Editing a nanobody against a DUF317 protein

The target is a DUF317 domain-containing protein from Streptacidiphilus: MLTDHEATAVLDLITRRGWAVVATPDGNVHGTSPDGRIYLAWLPEDPSAWSRGIIWDLHVRPEHGPGWRQEFGPDTPSTAVAAFLAALLAPVA

The starting nanobody, numbered sequentially rather than by an antibody scheme: QVQLVESGGGLVQAEGSLRLSCLVSGDTFSNLRLGWYRQAPGKQREFVARISKSGITSYADSVRGRFTISKDNSKKTLYLQMGSLQPEDTAVYYCRLLSGPRYWGQGTQVTVSS

Here is the predicted structure of the unmutated complex.
Amino acid sequence: MLTDHEATAVLDLITRRGWAVVATPDGNVHGTSPDGRIYLAWLPEDPSAWSRGIIWDLHVRPEHGPGWRQEFGPDTPSTAVAAFLAALLAPVA
Amino acid sequence: QVQLVESGGGLVQAEGSLRLSCLVSGDTFSNLRLGWYRQAPGKQREFVARISKSGITSYADSVRGRFTISKDNSKKTLYLQMGSLQPEDTAVYYCRLLSGPRYWGQGTQVTVSS
């Protein structure tokens, strides 16, 4: 199921960062960062997400400022999603 | 490795029907997310329809209600049933892998005459 490599770059990243990850029986995956500030869903089998053209749903509650979200569609490479997330998680220099 | 081969294109009169096929060779077909795209002369390639591993479908507004995407896991084949065809549907139709390396097929020409 997750062996198709589509989400691997993203899911490996959050697993290495210690996120809480839950896979639902229908094949969707939900992750929450350890500090609870970032939620990420991979929704390859969610009818509502597909009707909106979305496969990734990212919610961010930064320490300062308003929360925001970012969505990605099925045409977005998962490596690009991983790069976006990696940049978001990078330590402040 | 996955290869995608489209077939079923041709010349058809307006209001006619065609069924496109895409044979997918390689590993497990049922794990793949797949789609149909098209490119009309002088235009960018555009989304037509997509199907998830479990069979959840999505369509471009311009084809909703006229086209049906489906797949047959045992035959490793993706289908696009096109009905009520209009000259504006004239394009090269491409099968696309939406998982992994995002391969395209080589395309099949659909020409709809008025």
């Amino acid at each position: 199921m997750l062996t198709d490599h589509e989400a691997t770059a993203v899911l490996d990243l959050i697993t290495r960062r210690g996120w809480a990850v839950v896979a639902t029986p229908d094949g969707n995956v939900h992750g929450t960062s350890p500090d609870g500030r970032i939620y990420l869903a991979w929704l390859p089998e969610d009818p509502s997400a597909w009707s909106r053209g979305i496969i990734w749903d990212l919610h961010v509650r930064p320490e300062h400022g308003p929360g925001w979200r970012q969505e990605f569609g099925p045409d977005t490479p998962s490596t690009a999603v991983a790069a976006f997330l990696a940049a978001l998680l990078a330590p402040v220099a | 490795q996955v290869q995608l081969v489209e077939s079923g294109g041709g010349l058809v009169q307006a209001e006619g029907s065609l069924r496109l096929s895409c044979l997918v060779s390689g590993d497990t077909f049922s794990n793949l997310r797949l789609g149909w795209y098209r490119q009309a002369p002088g235009k960018q390639r555009e989304f037509v329809a997509r199907i998830s591993k479990s069979g959840i479908t999505s369509y471009a507004d311009s084809v909703r209600g006229r086209f049906t995407i489906s797949k047959d896991n045992s035959k490793k084949t993706l289908y696009l049933q096109m009905g009520s065809l209009q000259p504006e549907d004239t394009a090269v139709y491409y099968c696309r892998l939406l998982s992994g390396p995002r391969y395209w097929g080589q395309g099949t020409q659909v020409t709809v005459s008025s």

Every structure and outcome here is a model's prediction, not an experimental result.

Problem: Could changing the binder's arginine 50 to glutamine, isoleucine 56 to valine and glycine 100 to alanine tighten its hold on the target?

Solution: No, the predicted hold is looser than that of the parent, the best design so far. The parent's Arg50 forms a salt bridge with target Asp75, Ile56 rests against target Glu45, Pro47 and Trp50, and Gly100's backbone hydrogen-bonds to target Glu6. Glutamine removes a complementary charge, but the variant cannot be placed reliably and no single edit can be blamed.

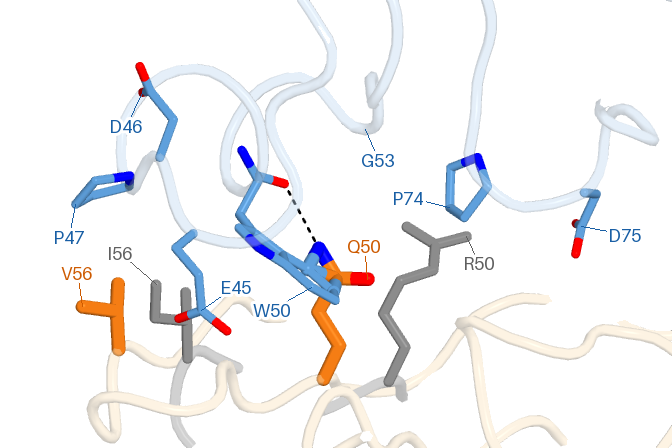
Arginine 50 to glutamine and isoleucine 56 to valine near target Trp50 and Asp75, with old side chains gray, new ones orange and target residues blue. Here and below, any dashes link polar atoms that lie close in one sampled model; the description keeps to bonds found in a majority of the models.

Problem: Is the interaction likely to be reinforced by changing serine 54 to tryptophan?

Solution: No, it is likely undermined. Binder Ser54, in CDR2, hydrogen-bonds to target Glu45 through both backbone and side chain. Tryptophan's large ring probably cannot replace that small hydroxyl, though the model finds no dependable arrangement to inspect.

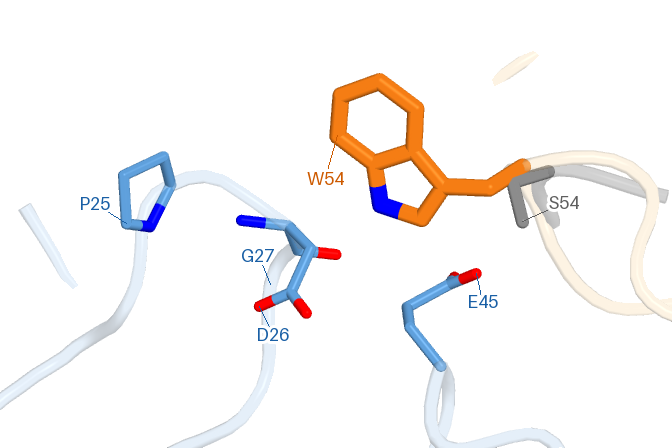
Serine 54 to tryptophan, with target Asp26 and Glu45.

Problem: Does changing arginine 33 to glutamate weaken predicted binding?

Solution: Yes, it does. Binder Arg33, in CDR1, pairs with target Glu6 and lies against target Trp50 and Ile55. Reversing its charge plausibly turns attraction into repulsion, and the variant's position is uncertain.

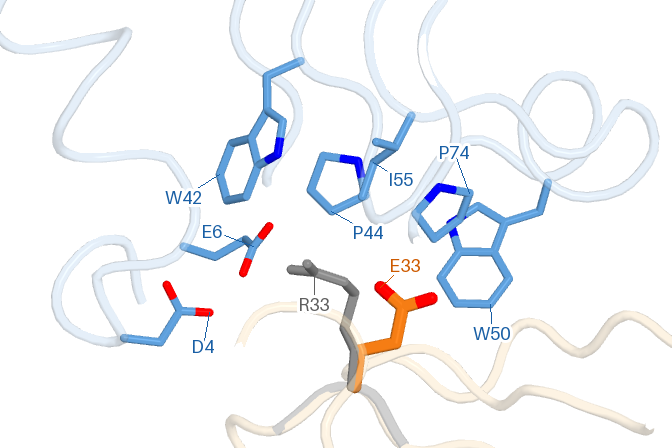
Arginine 33 to glutamate, overlaid on the parent's pose near target Glu6 and Trp50.

Problem: Give a verdict on arginine 50 to lysine: tighter, looser or the same predicted binding?

Solution: About the same, so the parent stays. Lys50 still leans on target Trp50 and adds a hydrogen bond to its backbone, but gives up target Pro74 and the salt bridge to Asp75. Binder Tyr37 also loses its hydrogen bond to Asp75, while binder Arg102 gains a salt bridge there, which may compensate.

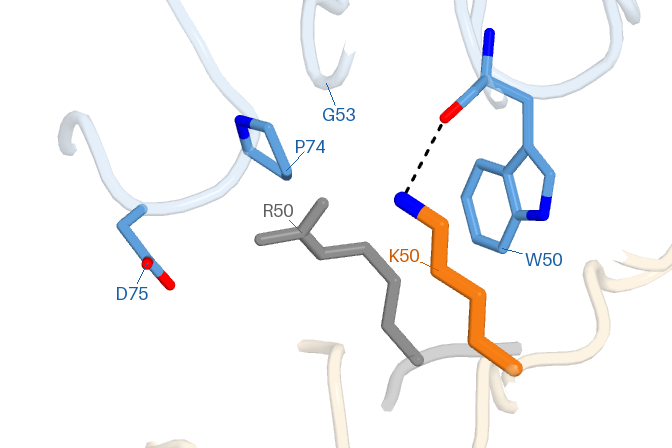
Arginine 50 to lysine, with target Trp50, Pro74 and Asp75.

Problem: Which way does predicted affinity move with arginine 33 to lysine, serine 52 to isoleucine and serine 99 to alanine?

Solution: Downward. Lysine keeps Arg33's charge but lacks its flat, branched tip, and isoleucine cannot make Ser52's side-chain hydrogen bond to target Glu45. Binder Ser99 only grazes the target. With no trustworthy model of the complex, the effects cannot be separated.

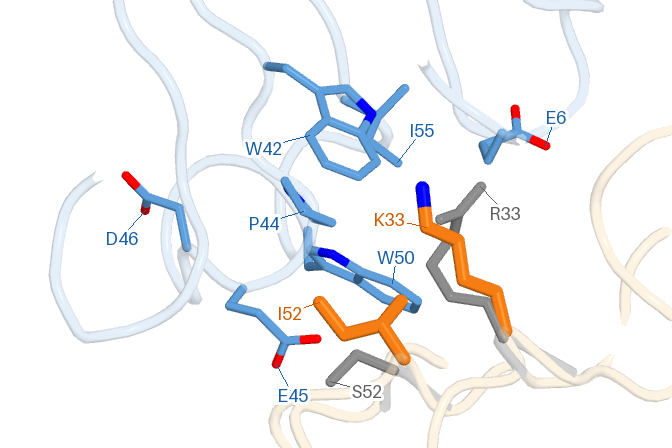
Arginine 33 to lysine and serine 52 to isoleucine, overlaid on the parent's pose near target Glu6, Glu45 and Trp50.

Problem: Could serine 52 to arginine, lysine 53 to valine and serine 54 to aspartate give a tighter hold?

Solution: No, a looser hold is expected. All three parent residues hydrogen-bond to target Glu45, Lys53 through its backbone. Arginine may crowd this turn and aspartate may repel the glutamate, but these are guesses, since no clear placement emerges.

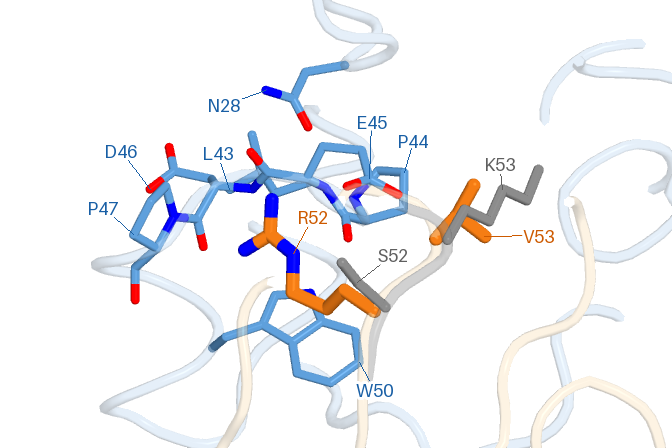
Serine 52 to arginine and lysine 53 to valine, overlaid on the parent's pose near target Pro44, Glu45 and Trp50.

Problem: Are arginine 33 to glycine, serine 54 to glutamine and leucine 98 to methionine likely to reinforce the interaction?

Solution: No, they likely undermine it. Glycine strips away Arg33's charge and packing surface, while glutamine lengthens the side chain facing target Glu45. Binder Leu98 has little contact to lose. The variant's fit is unresolved, as is each edit's share.

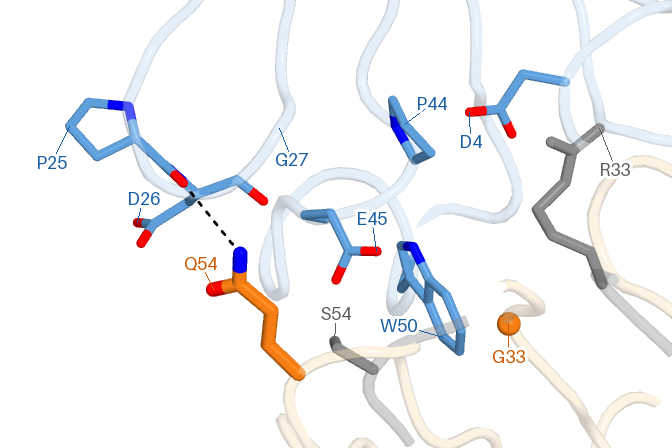
Arginine 33 to glycine and serine 54 to glutamine, with target Asp4, Glu45 and Trp50.

Problem: Do arginine 33 to phenylalanine, serine 52 to lysine and glycine 100 to leucine weaken modelled binding?

Solution: Yes, they do. Phenylalanine cannot form a salt bridge with target Glu6, and the other edits add bulk where small residues hydrogen-bond to target Glu45 and Glu6. Any could contribute, as the variant has no convincing pose.

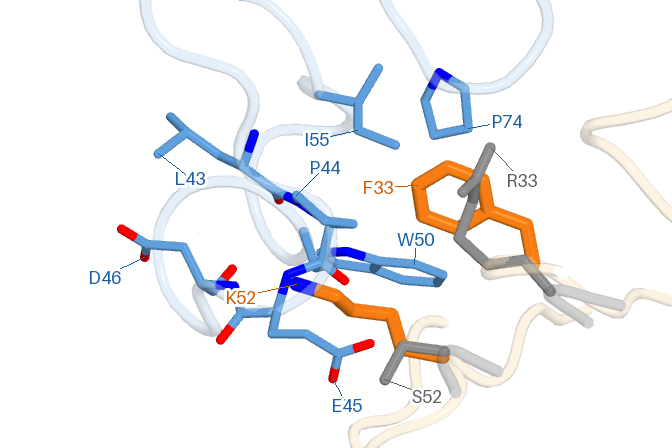
Arginine 33 to phenylalanine and serine 52 to lysine, overlaid on the parent's pose near target Glu45, Trp50 and Ile55.

Problem: What is the predicted verdict on arginine 50 to asparagine, serine 99 to arginine and glycine 100 to threonine: tighter, looser or the same?

Solution: Looser. Asparagine lacks the reach and charge that Arg50 offers target Asp75, and the CDR3 edits enlarge residues beside target Glu6. The model cannot settle this complex, so the cause stays open.

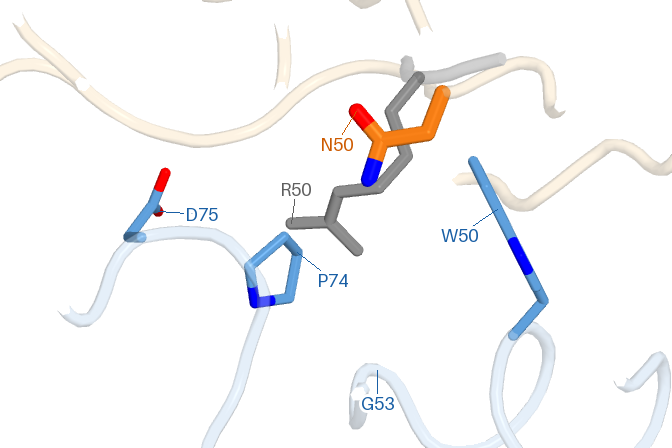
Arginine 50 to asparagine, with target Trp50, Pro74 and Asp75.

Problem: In which direction does computed affinity move with arginine 33 to phenylalanine alone?

Solution: Downward. A ring might seem suited to target Trp50 and Ile55, yet the variant finds no reliable fit. Since glutamate alone also loses, this position probably benefits from arginine's combination of length and positive charge.

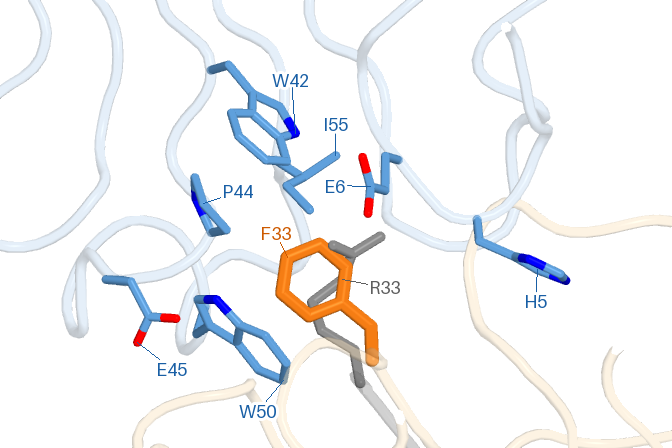
Arginine 33 to phenylalanine, with target Glu6, Trp42, Trp50 and Ile55.

Problem: Could serine 52 to asparagine give the binder a tighter hold?

Solution: Yes, a much tighter predicted hold, and this design becomes the parent. Ser52 hydrogen-bonds to target Glu45, whereas Asn52 reaches the backbone of target Pro44 and nestles against Glu45, keeping contact with Trp50. Binder Arg33 gains a salt bridge with Glu45, and binder Ile56 and Ser58 gain hydrogen bonds to the backbone of target Trp50 and Ser51, respectively, although binder Arg102 loses its pairing with Glu6. The short amide seems to seat CDR2 better.

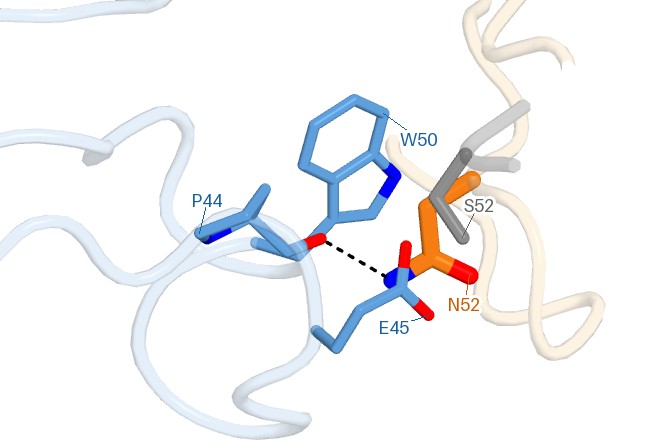
Serine 52 to asparagine, with target Pro44, Glu45 and Trp50.

Problem: Is the interaction likely to be reinforced by proline 101 to leucine?

Solution: No, it is likely undermined. Binder Pro101 sits against target His5, while the leucine merely brushes target Leu2, and binder Arg33 loses contact with target Trp42. Proline's rigid ring may help hold this version of CDR3 in place.

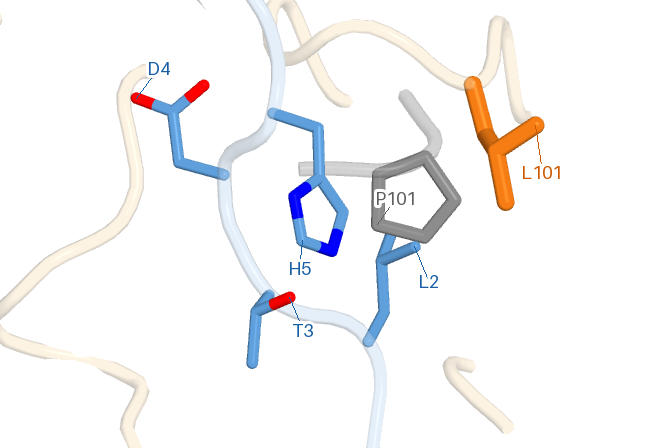
Proline 101 to leucine, with target Leu2 and His5.

Problem: Does isoleucine 56 to methionine weaken predicted binding?

Solution: Yes, greatly. Met56 keeps isoleucine's contacts with target Pro47 and Trp50 and adds Glu45, so its own contacts do not explain the drop. However, binder Arg33 loses its salt bridge with Glu45, and binder Ser58 parts from target Ser51. The longer side chain may disturb its neighbours.

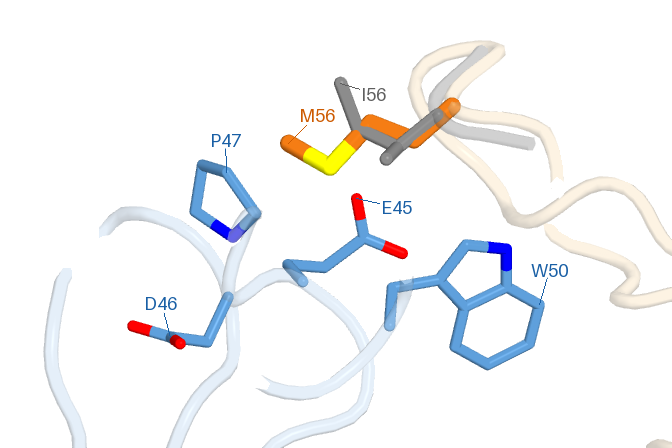
Isoleucine 56 to methionine, with target Glu45, Pro47 and Trp50.

Problem: Give a verdict on isoleucine 56 to glycine, glycine 100 to aspartate and proline 101 to leucine: tighter, looser or the same predicted binding?

Solution: Tighter, and all three edits carry forward. Gly56 sheds isoleucine's packing but keeps the backbone hydrogen bond to target Trp50. Asp100 presses against target His5, despite a like charge at nearby Glu6. Leu101 now lies against target Glu6 and Asp75, its backbone hydrogen-bonding to Glu6, and binder Ser99 pairs backbone to backbone with His5 and Glu6. This apparent reseating of CDR3 may outweigh Arg33's lost salt bridges to Glu6 and Glu45. Leu101 loses on its own, so context matters and no single edit earns the credit.

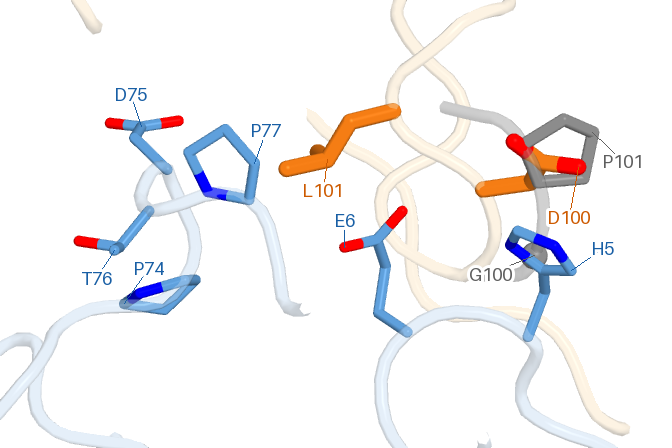
Proline 101 to leucine and glycine 100 to aspartate near target His5, Glu6 and Asp75, with the parent overlaid on the variant's pose.

Problem: Which way does expected affinity move with asparagine 52 to aspartate, serine 54 to histidine and serine 99 to tyrosine?

Solution: Sharply downward. Aspartate cannot donate Asn52's hydrogen bond to target Pro44 and brings negative charge beside Glu45. Rings replace the small serines that bond to target Glu45 and to His5 and Glu6. These are only possible causes, because the variant's placement is unclear.

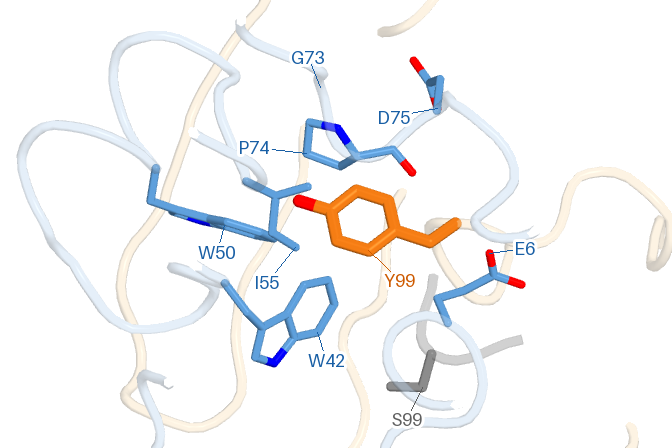
Serine 99 to tyrosine, overlaid on the parent's pose near target Glu6, Trp50 and Asp75.

Problem: Could serine 99 to asparagine tighten the hold?

Solution: Yes, the predicted hold is tighter, and the edit is kept. Asn99 preserves serine's backbone pairing with target His5 and Glu6, and also touches and hydrogen-bonds to target Asp4, probably thanks to the amide's extra reach. Binder Arg33 regains contact with target Pro44 and binder Arg102 meets His5, while binder Ser58 loses its hydrogen bond to target Ser51.

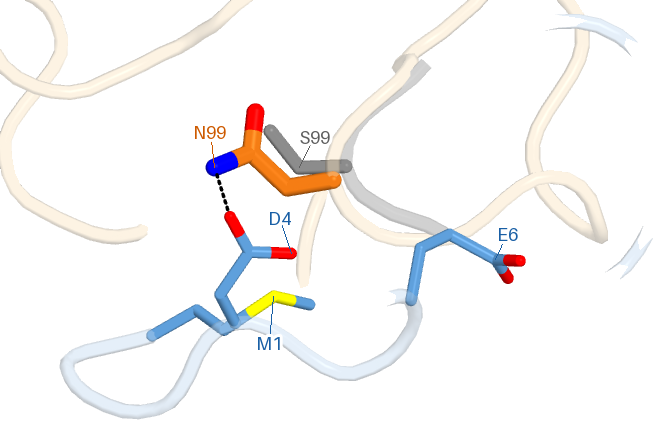
Serine 99 to asparagine, with target Met1, Asp4 and Glu6.

That design is the best overall, with a confidently modelled interface and far stronger predicted binding than the start. It carries Asn52, Gly56, Asn99, Asp100 and Leu101: QVQLVESGGGLVQAEGSLRLSCLVSGDTFSNLRLGWYRQAPGKQREFVARINKSGGTSYADSVRGRFTISKDNSKKTLYLQMGSLQPEDTAVYYCRLLNDLRYWGQGTQVTVSS

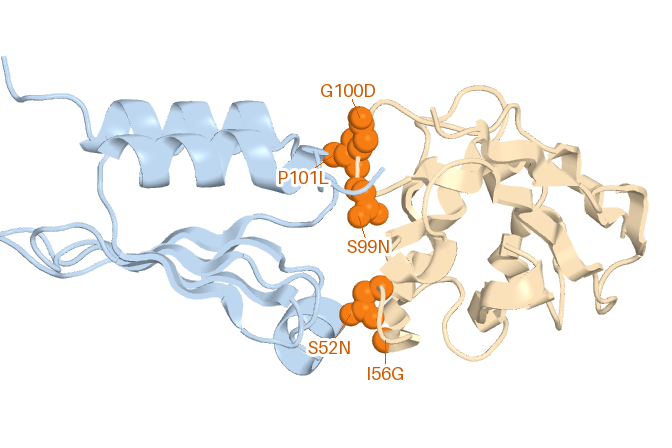
The whole final complex, with the target pale blue, the binder pale orange and side chains that differ from the start as orange spheres.

The predictions favor meeting this target's acidic residues with positive charges and compact hydrogen-bond donors. Binder Arg33 ends up paired with target Asp4 and packed against Trp42, Pro44, Trp50 and Ile55. Binder Tyr37, Arg50 and Arg96 hold target Asp75, with lysine tolerated at 50 in the starting design. Around target Pro44 and Glu45, the models prefer binder Asn52 and Ser54, helped by Lys53's backbone. Along target Asp4 to Glu6, they favor binder Asn99 and backbone hydrogen bonds from CDR3, with Gly56, Asp100 and Leu101 supported only as a set. They argue against replacing Arg33, putting a bulky ring at 54 or methionine at 56, and introducing Leu101 alone.